Scientist: The target is the cupin fold metalloprotein WbuC from Bacteroidota: MLKIVSPKLLTELSQKAIQSPRKRLNHNFHDDLADPINRMLNAFEPGTYIQPHKHENPDKREVFIVLRGSLVVVIFDESGIATDFILLEPANGNHAVEIPPGIWHNVISLETGTVVYEIKDGPYQQISDKNFASWAPKEGDPGCDEYLRKLTDQYYHR

The starting nanobody, numbered sequentially, is: QLQLVESGGGLVQAGGSMRLSCAASGSLSYYAVGWHRQAPGKQRELVAAIYDGATYHDDSVKGRFTISRDNTKNTVYLQMNSLKVEDTAVYYCARLRDSFSGGDDYWGQGTQVTVSS

Co-folded model of the target and the binder:
């Protein structure tokens, strides 16, 4: 069956993400988590926090294609210093980025209604603790908002 | 602070069926949830997982076990059919970190499933 990424789907996903405590929501197109190609939408609202992480052992490639809004992909070195900020904004900038395995990254949503089409090597696997950044707060920690604010400020003052 | 409570385990004869429940004190929507098991002398292994309607079932249980979720009850189920003695284990429910979320994994205390021949 064809799976169409429609304006209605994108709008509905963003509305649900706004209501989410996490300020984000994914929508999987694969029915089986063992699928060799995971394909999904991610609605990211401003204020969502994603702990910096990498995909290594197993190695996974990850593609982000921004369909609406504005997203910054942040790249970090091993010590936790942000070394690159890549703006994805289809109206006025880059459309997509492919992130190789082993690269520390997270995202910053700059605009209400931001939706990303993500393609990632499957199968789905839980990320081990060593692939989450120890120098950044865990989701739910009291320091997440301040960390995100500082990172966002760095982007704007780069 | 999220609490996960497994129930539905017990003794069952080989070939029988059993349904495990994992009730959460908070929302399980927007997260990956898995059933794991640990047999005596073995490492804990993922048996089935569900994330936004997509499911995983380990090859050893594929076709016999089915994971499902009722978001209105904050509950995840594992329907186990055609049980084998090899399925004997403590079964754990977990809300798991995924590639887009940090935070801690949350684990239940487990429920014993014993399959007798």
């Amino acid at each position: 069956m064809l799976k169409i990424v429609s304006p209605k789907l994108l709008t509905e996903l963003s509305q649900k993400a706004i209501q989410s405590p996490r300020k984000r929501l994914n929508h999987n197109f694969h029915d089986d988590l063992a699928d060799p190609i995971n394909r999904m939408l991610n609605a990211f609202e401003p204020g969502t926090y994603i702990q910096p992480h990498k995909h290594e052992n197993p190695d996974k490639r990850e593609v982000f294609i921004v369909l609406r809004g504005s997203l910054v992909v942040v790249i970090f070195d091993e010590s936790g210093i942000a070394t690159d900020f890549i703006l994805l904004e289809p109206a006025n900038g880059n459309h997509a980025v492919e992130i190789p395995p082993g690269i520390w990254h997270n995202v910053i949503s700059l605009e209400t209604g931001t939706v990303v089409y993500e393609i990632k090597d499957g199968p789905y696997q839980q990320i081990s603790d060593k692939n989450f950044a120890s120098w950044a707060p865990k989701e739910g920690d009291p320091g997440c908002d301040e960390y995100l604010r500082k990172l966002t400020d760095q982007y704007y003052h780069r | 602070q999220l609490q996960l409570v497994e129930s539905g385990g017990g003794l069952v004869q080989a070939g029988g069926s059993m349904r495990l429940s994992c009730a959460a004190s908070g929302s399980l929507s927007y997260y990956a949830v898995g059933w794991h098991r640990q047999a005596p002398g073995k490492q804990r292994e993922l048996v089935a997982a569900i994330y936004d309607g997509a499911t995983y079932h380990d090859d050893s249980v594929k076709g016999r076990f089915t994971i499902s979720r009722d978001n209105t009850k904050n509950t995840v189920y594992l329907q186990m059919n055609s049980l084998k003695v090899e399925d004997t284990a403590v079964y754990y429910c977990a809300r798991l970190r995924d590639s887009f979320s940090g935070g801690d994994d949350y684990w239940g205390q487990g429920t014993q499933v014993t399959v007798s021949s």

Colleague: All structures here are modeled, and every binding effect is predicted rather than measured.

Scientist: Does mutating the binder with Ser99Phe, Phe100Glu and Ser101Lys improve recognition?

Colleague: No, predicted recognition worsens sharply. In the template's CDR3, Ser99 and Ser101 hydrogen-bond to target Lys120 and Arg22, while Phe100 rests against target Phe44, Ile50 and Glu118. The mutant has no reliable pose. Charge repulsion may contribute, but no single mutation can be blamed.

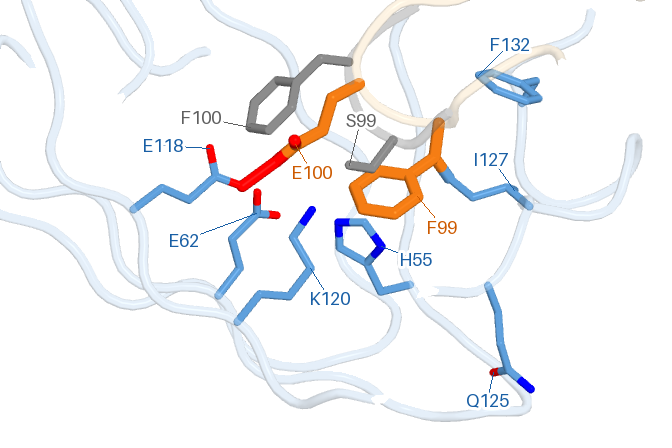
Phe100Glu and Ser99Phe near target Glu118 and Lys120, with old side chains gray, new ones orange and target residues blue. Each close-up shows one of several predicted models, with close polar atoms joined by dashes; some don't hold up in repeat predictions, and the text doesn't count them.

Scientist: Should Ala54His be considered a gain-of-binding mutant?

Colleague: No, it loses much of its predicted binding. Ala54, in CDR2, nestles against target His30, Asp31 and Leu33, where a histidine ring probably lacks room.

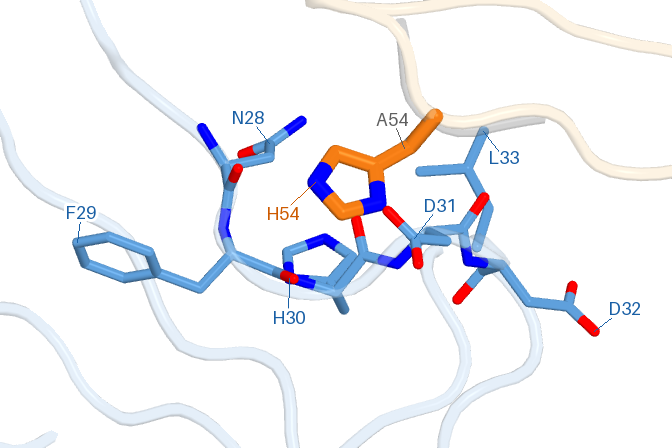
Ala54His on the template's pose, near target His30, Asp31 and Leu33.

Scientist: Should Tyr31Ile with Tyr51Ser and Ser101Tyr be avoided?

Colleague: Yes, modeled binding drops steeply. Binder Tyr31, in CDR1, and Ser101 both contact target Arg22, while Tyr51 hydrogen-bonds to target Asn26. All three loops change, and without a dependable pose the cause stays unclear.

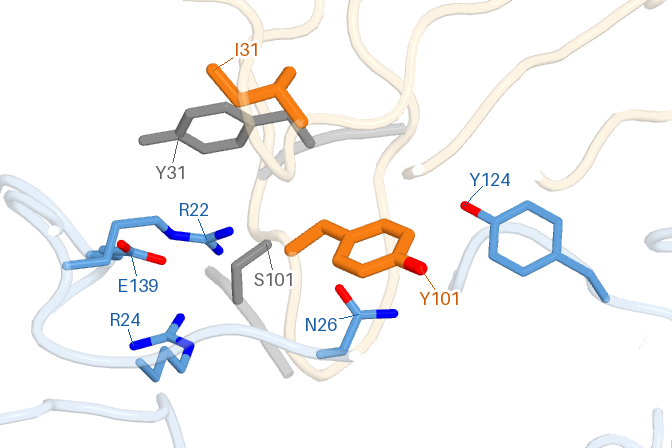
Ser101Tyr and Tyr31Ile on the template's pose, near target Arg22 and Arg24.

Scientist: Is Asp98Asn with Phe100Met a neutral change?

Colleague: No, it's predicted to be detrimental. Binder Asp98, which lies against target Tyr124, loses its charge, and position 100 loses its ring. Either could matter, as the new contacts are uncertain.

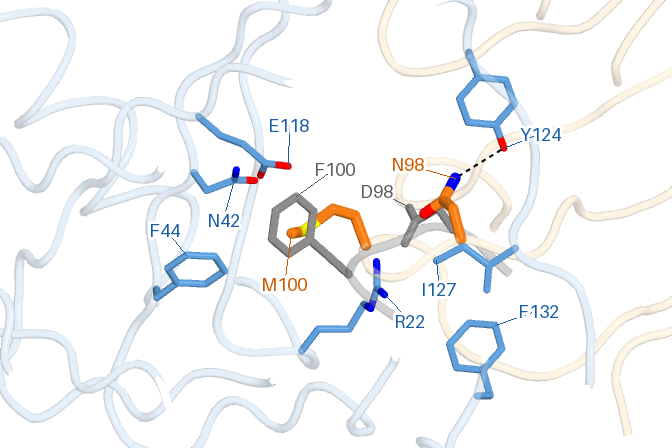
Phe100Met and Asp98Asn near target Phe44 and Tyr124.

Scientist: Do Tyr30Gln and Tyr56Asn confer improved recognition?

Colleague: No, predicted recognition is essentially unaffected, so the template stays. Gln30 loses contact with target Ser20 but keeps Leu25 and the backbone hydrogen bond to Arg22. Asn56 still meets target Leu33. Neither ring seems essential.

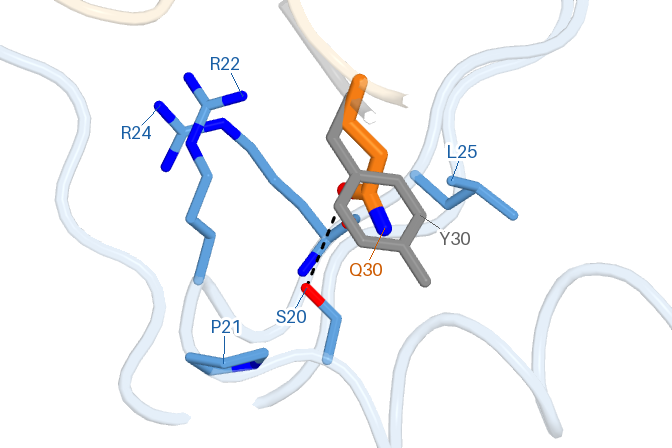
Tyr30Gln near target Ser20, Arg22 and Leu25.

Scientist: Does Ser101Asp count as a gain of binding?

Colleague: No, computed binding is about the same, and it isn't kept. The hydrogen bond to target Arg22 becomes a salt bridge, but repulsion from nearby target Glu139 may cancel the benefit.

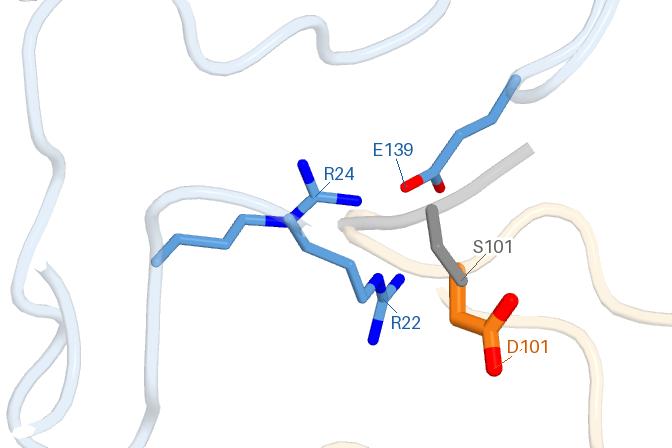
Ser101Asp near target Arg22, Arg24 and Glu139.

Scientist: Should Gly103Lys be avoided?

Colleague: Yes, predicted binding falls heavily. Gly103, in CDR3, only grazes target Gln51, Lys138 and Glu139. A positive charge near Lys138 may be unwelcome, though no trustworthy pose confirms this.

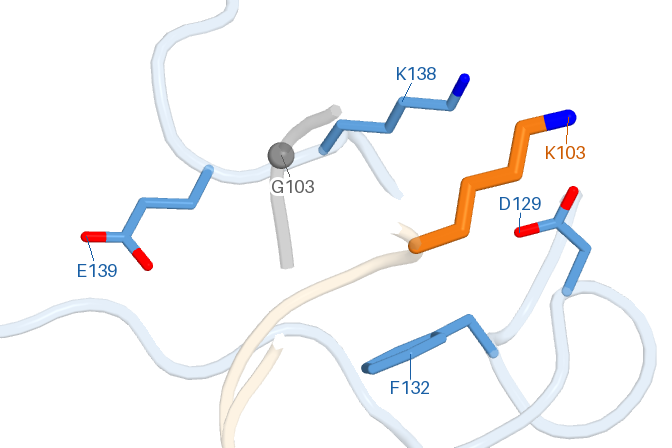
Gly103Lys on the template's pose, near target Lys138 and Glu139.

Scientist: Is Gly53Asn neutral as far as binding goes?

Colleague: No, it's predicted to be beneficial. This CDR2 glycine hardly reaches target Asp31, whereas asparagine hydrogen-bonds to it, plausibly explaining the gain. This mutant becomes the template.

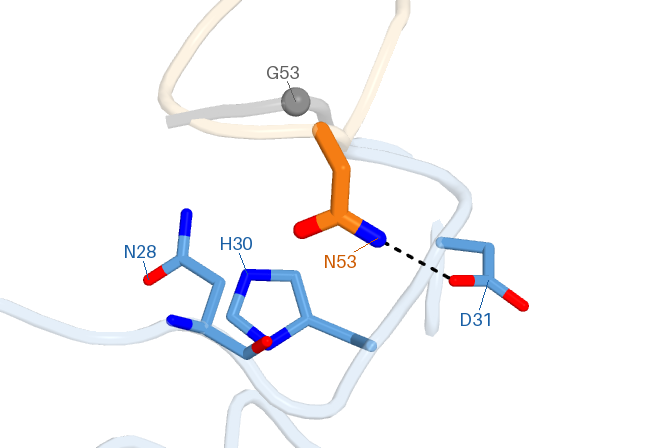
Gly53Asn near target Asn28, His30 and Asp31.

Scientist: Does Asp104Ile improve recognition?

Colleague: No, modeled recognition is far worse. Asp104, in CDR3, forms a salt bridge with target Lys138. Isoleucine cannot pair with that charge, which likely accounts for the loss.

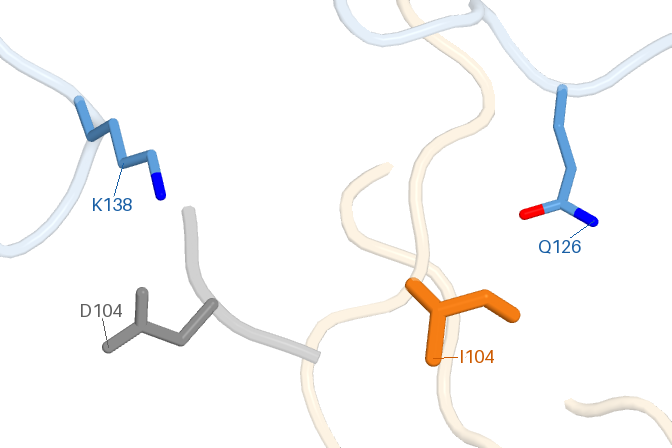
Asp104Ile on the template's pose, near target Gln126 and Lys138.

Scientist: Is Asn53Tyr a gain-of-binding mutant?

Colleague: No, a large loss is predicted. It removes the amide that bonds to target Asp31. Since glycine is tolerated without that bond, tyrosine's bulk is probably part of the problem.

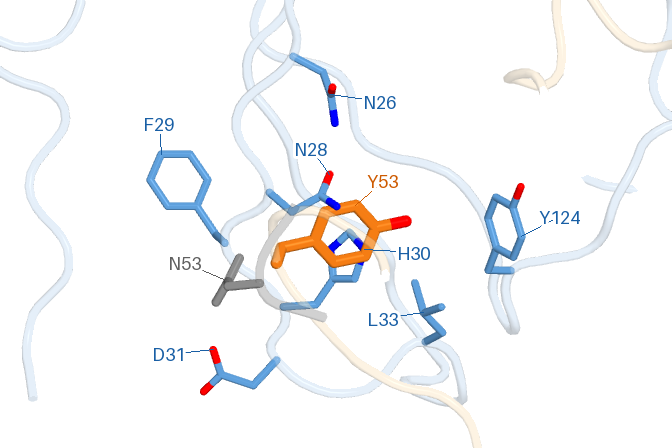
Asn53Tyr on the template's pose, near target Asn28 and Asp31.

Scientist: Should the combination of Leu96Tyr, Ser99Met and Asp104Tyr be avoided?

Colleague: Yes, expected binding drops sharply. In the template, Leu96 touches target Gln126, Ser99 hydrogen-bonds to target His53, His55 and Lys120, and Asp104 pairs with target Lys138. Losing those polar links may hurt, but the mutant cannot be placed reliably.

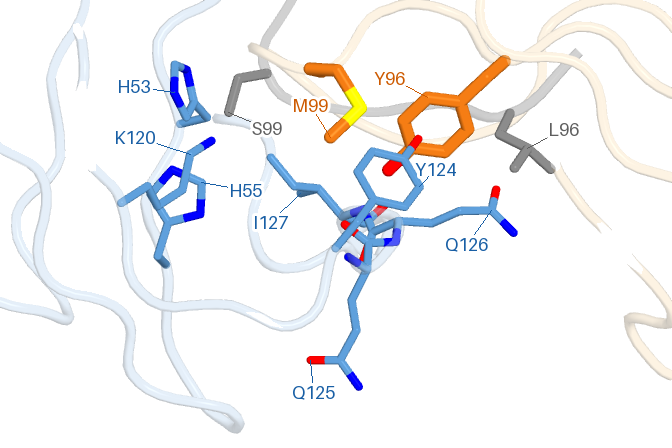
Ser99Met and Leu96Tyr on the template's pose, near target His53, Lys120 and Gln126.

Scientist: Is Asp98Val a neutral change?

Colleague: No, it's strongly detrimental in the predictions. In this template, Asp98 both touches and hydrogen-bonds to target Tyr124. Valine's side chain cannot make that bond, and its branching may distort CDR3.

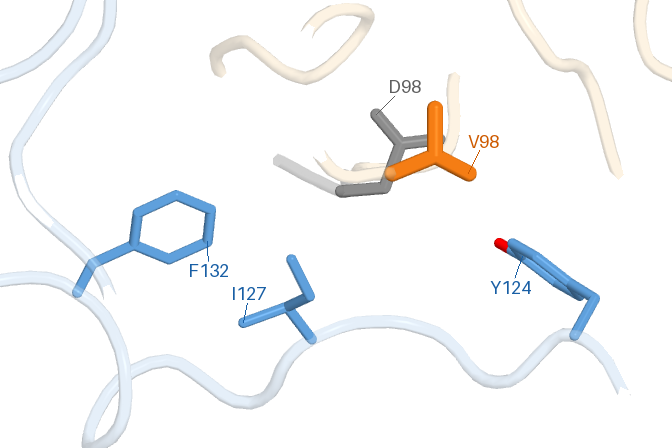
Asp98Val near target Tyr124, Ile127 and Phe132.

Scientist: Do Ile50Phe, Ala54Asp and Arg97Leu give the binder better recognition?

Colleague: No, predicted recognition worsens greatly. Binder Ile50 only brushes target Leu33, but Ala54 sits beside target Asp31, and Arg97 forms a salt bridge with target Asp129 and leans on Phe132. Adjacent acids or the missing bridge could be responsible, though neither is isolated.

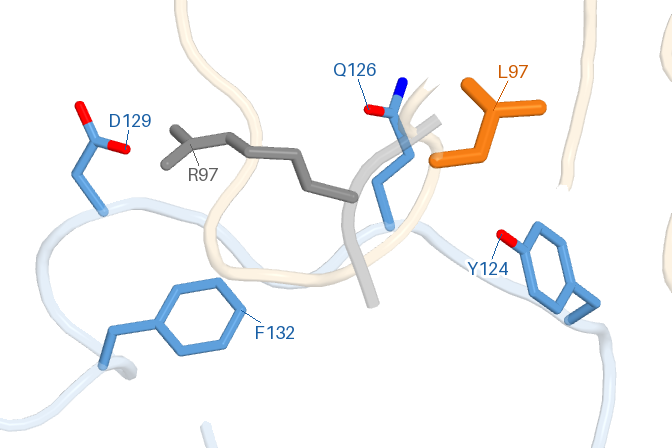
Arg97Leu on the template's pose, near target Asp129 and Phe132.

Scientist: Should Phe100Ile be considered a gain of binding?

Colleague: No, it loses predicted binding. Isoleucine still meets target Asn42, Phe44 and Glu118, but trades target Ile50 for Phe64 and loses a backbone hydrogen bond to Arg22. Binder Arg97, Ser99 and Gly102 also lose hydrogen bonds, suggesting that the ring helps seat the whole loop.

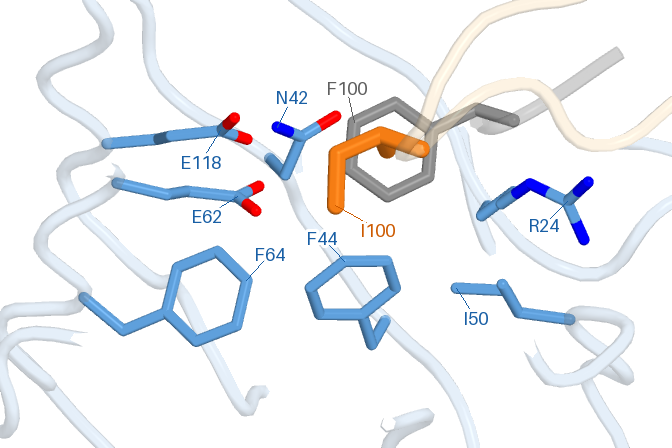
Phe100Ile near target Phe44, Ile50 and Phe64.

Scientist: Should Tyr51Glu with Ser99Glu be avoided?

Colleague: No, the pair boosts predicted binding and becomes the template. Glu51 gives up packing against target Asn26 and Tyr124 but adds a hydrogen bond to Asn28. Glu99 replaces serine's hydrogen bonds with a salt bridge to target Lys120, although it approaches the target's acidic Glu62 and Glu118. Binder Asp98 gains a bridge to target Arg22, while Asn53 loses its bond to target Asp31. The new charge pairs may outweigh the costs, but neither mutation can take sole credit.

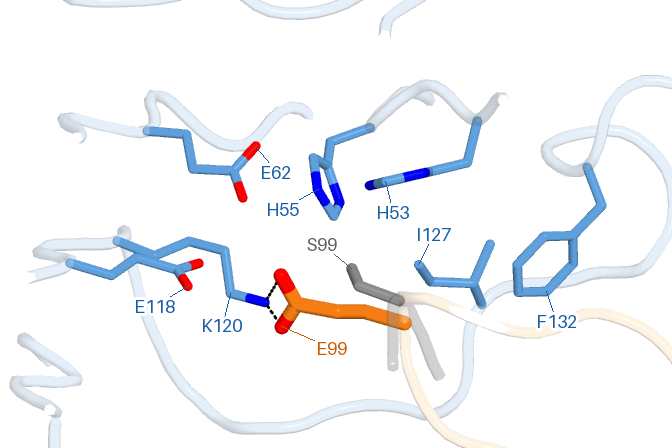
Ser99Glu near target Glu62, Glu118 and Lys120.

Scientist: Are Ala54Ser, Phe100Tyr and Gly103Tyr together neutral?

Colleague: No, they're predicted to be beneficial, and all are kept. Ser54 stays small while adding hydrogen bonds to target Asn28 and the His30 backbone. Tyr100 retains contact with target Ile50 and His53, leaves Arg24, Asn42 and Phe44, and hydrogen-bonds to Glu62 and Glu118, acids that suit a hydroxyl. Tyr103 rests on target Glu139, whereas glycine only skims Lys138. Binder Glu99 also gains a bridge to target Lys60. The individual contributions cannot be separated.

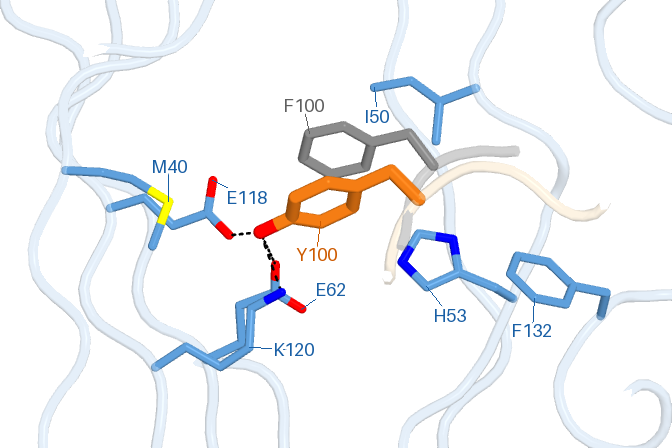
Phe100Tyr near target Ile50, His53, Glu62 and Glu118.

Scientist: Which design is best overall?

Colleague: This last mutant, predicted to bind far better than the start. It carries Tyr51Glu, Gly53Asn, Ala54Ser, Ser99Glu, Phe100Tyr and Gly103Tyr: QLQLVESGGGLVQAGGSMRLSCAASGSLSYYAVGWHRQAPGKQRELVAAIEDNSTYHDDSVKGRFTISRDNTKNTVYLQMNSLKVEDTAVYYCARLRDEYSGYDDYWGQGTQVTVSS

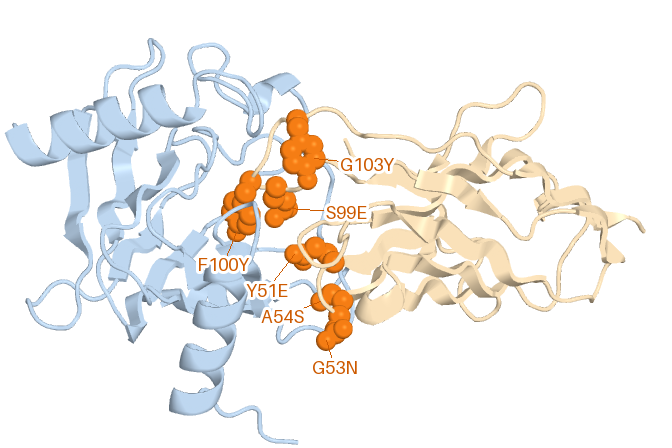
The final complex, with the target pale blue, the binder pale orange and mutated side chains as orange spheres.

Scientist: What does this target want from a binder?

Colleague: The predictions favor a CDR3 with an aromatic ring at 100, where tyrosine can reach target Glu62 and Glu118, surrounded by complementary charges. Binder Arg97 pairs with target Asp129, Asp98 with Arg22, Glu99 with Lys60 and Lys120, and Asp104 with Lys138. In CDR2, they favor asparagine at 53, a small residue at 54, and hydrogen bonding from Glu51 and Asp52 to target Asn28. Binder positions 30 and 56 tolerate smaller polar residues, and 101 accepts aspartate. The predictions argue against rings at 53 or 54, aliphatic replacements at 98, 100 or 104, and lysine at 103, even though tyrosine fits there.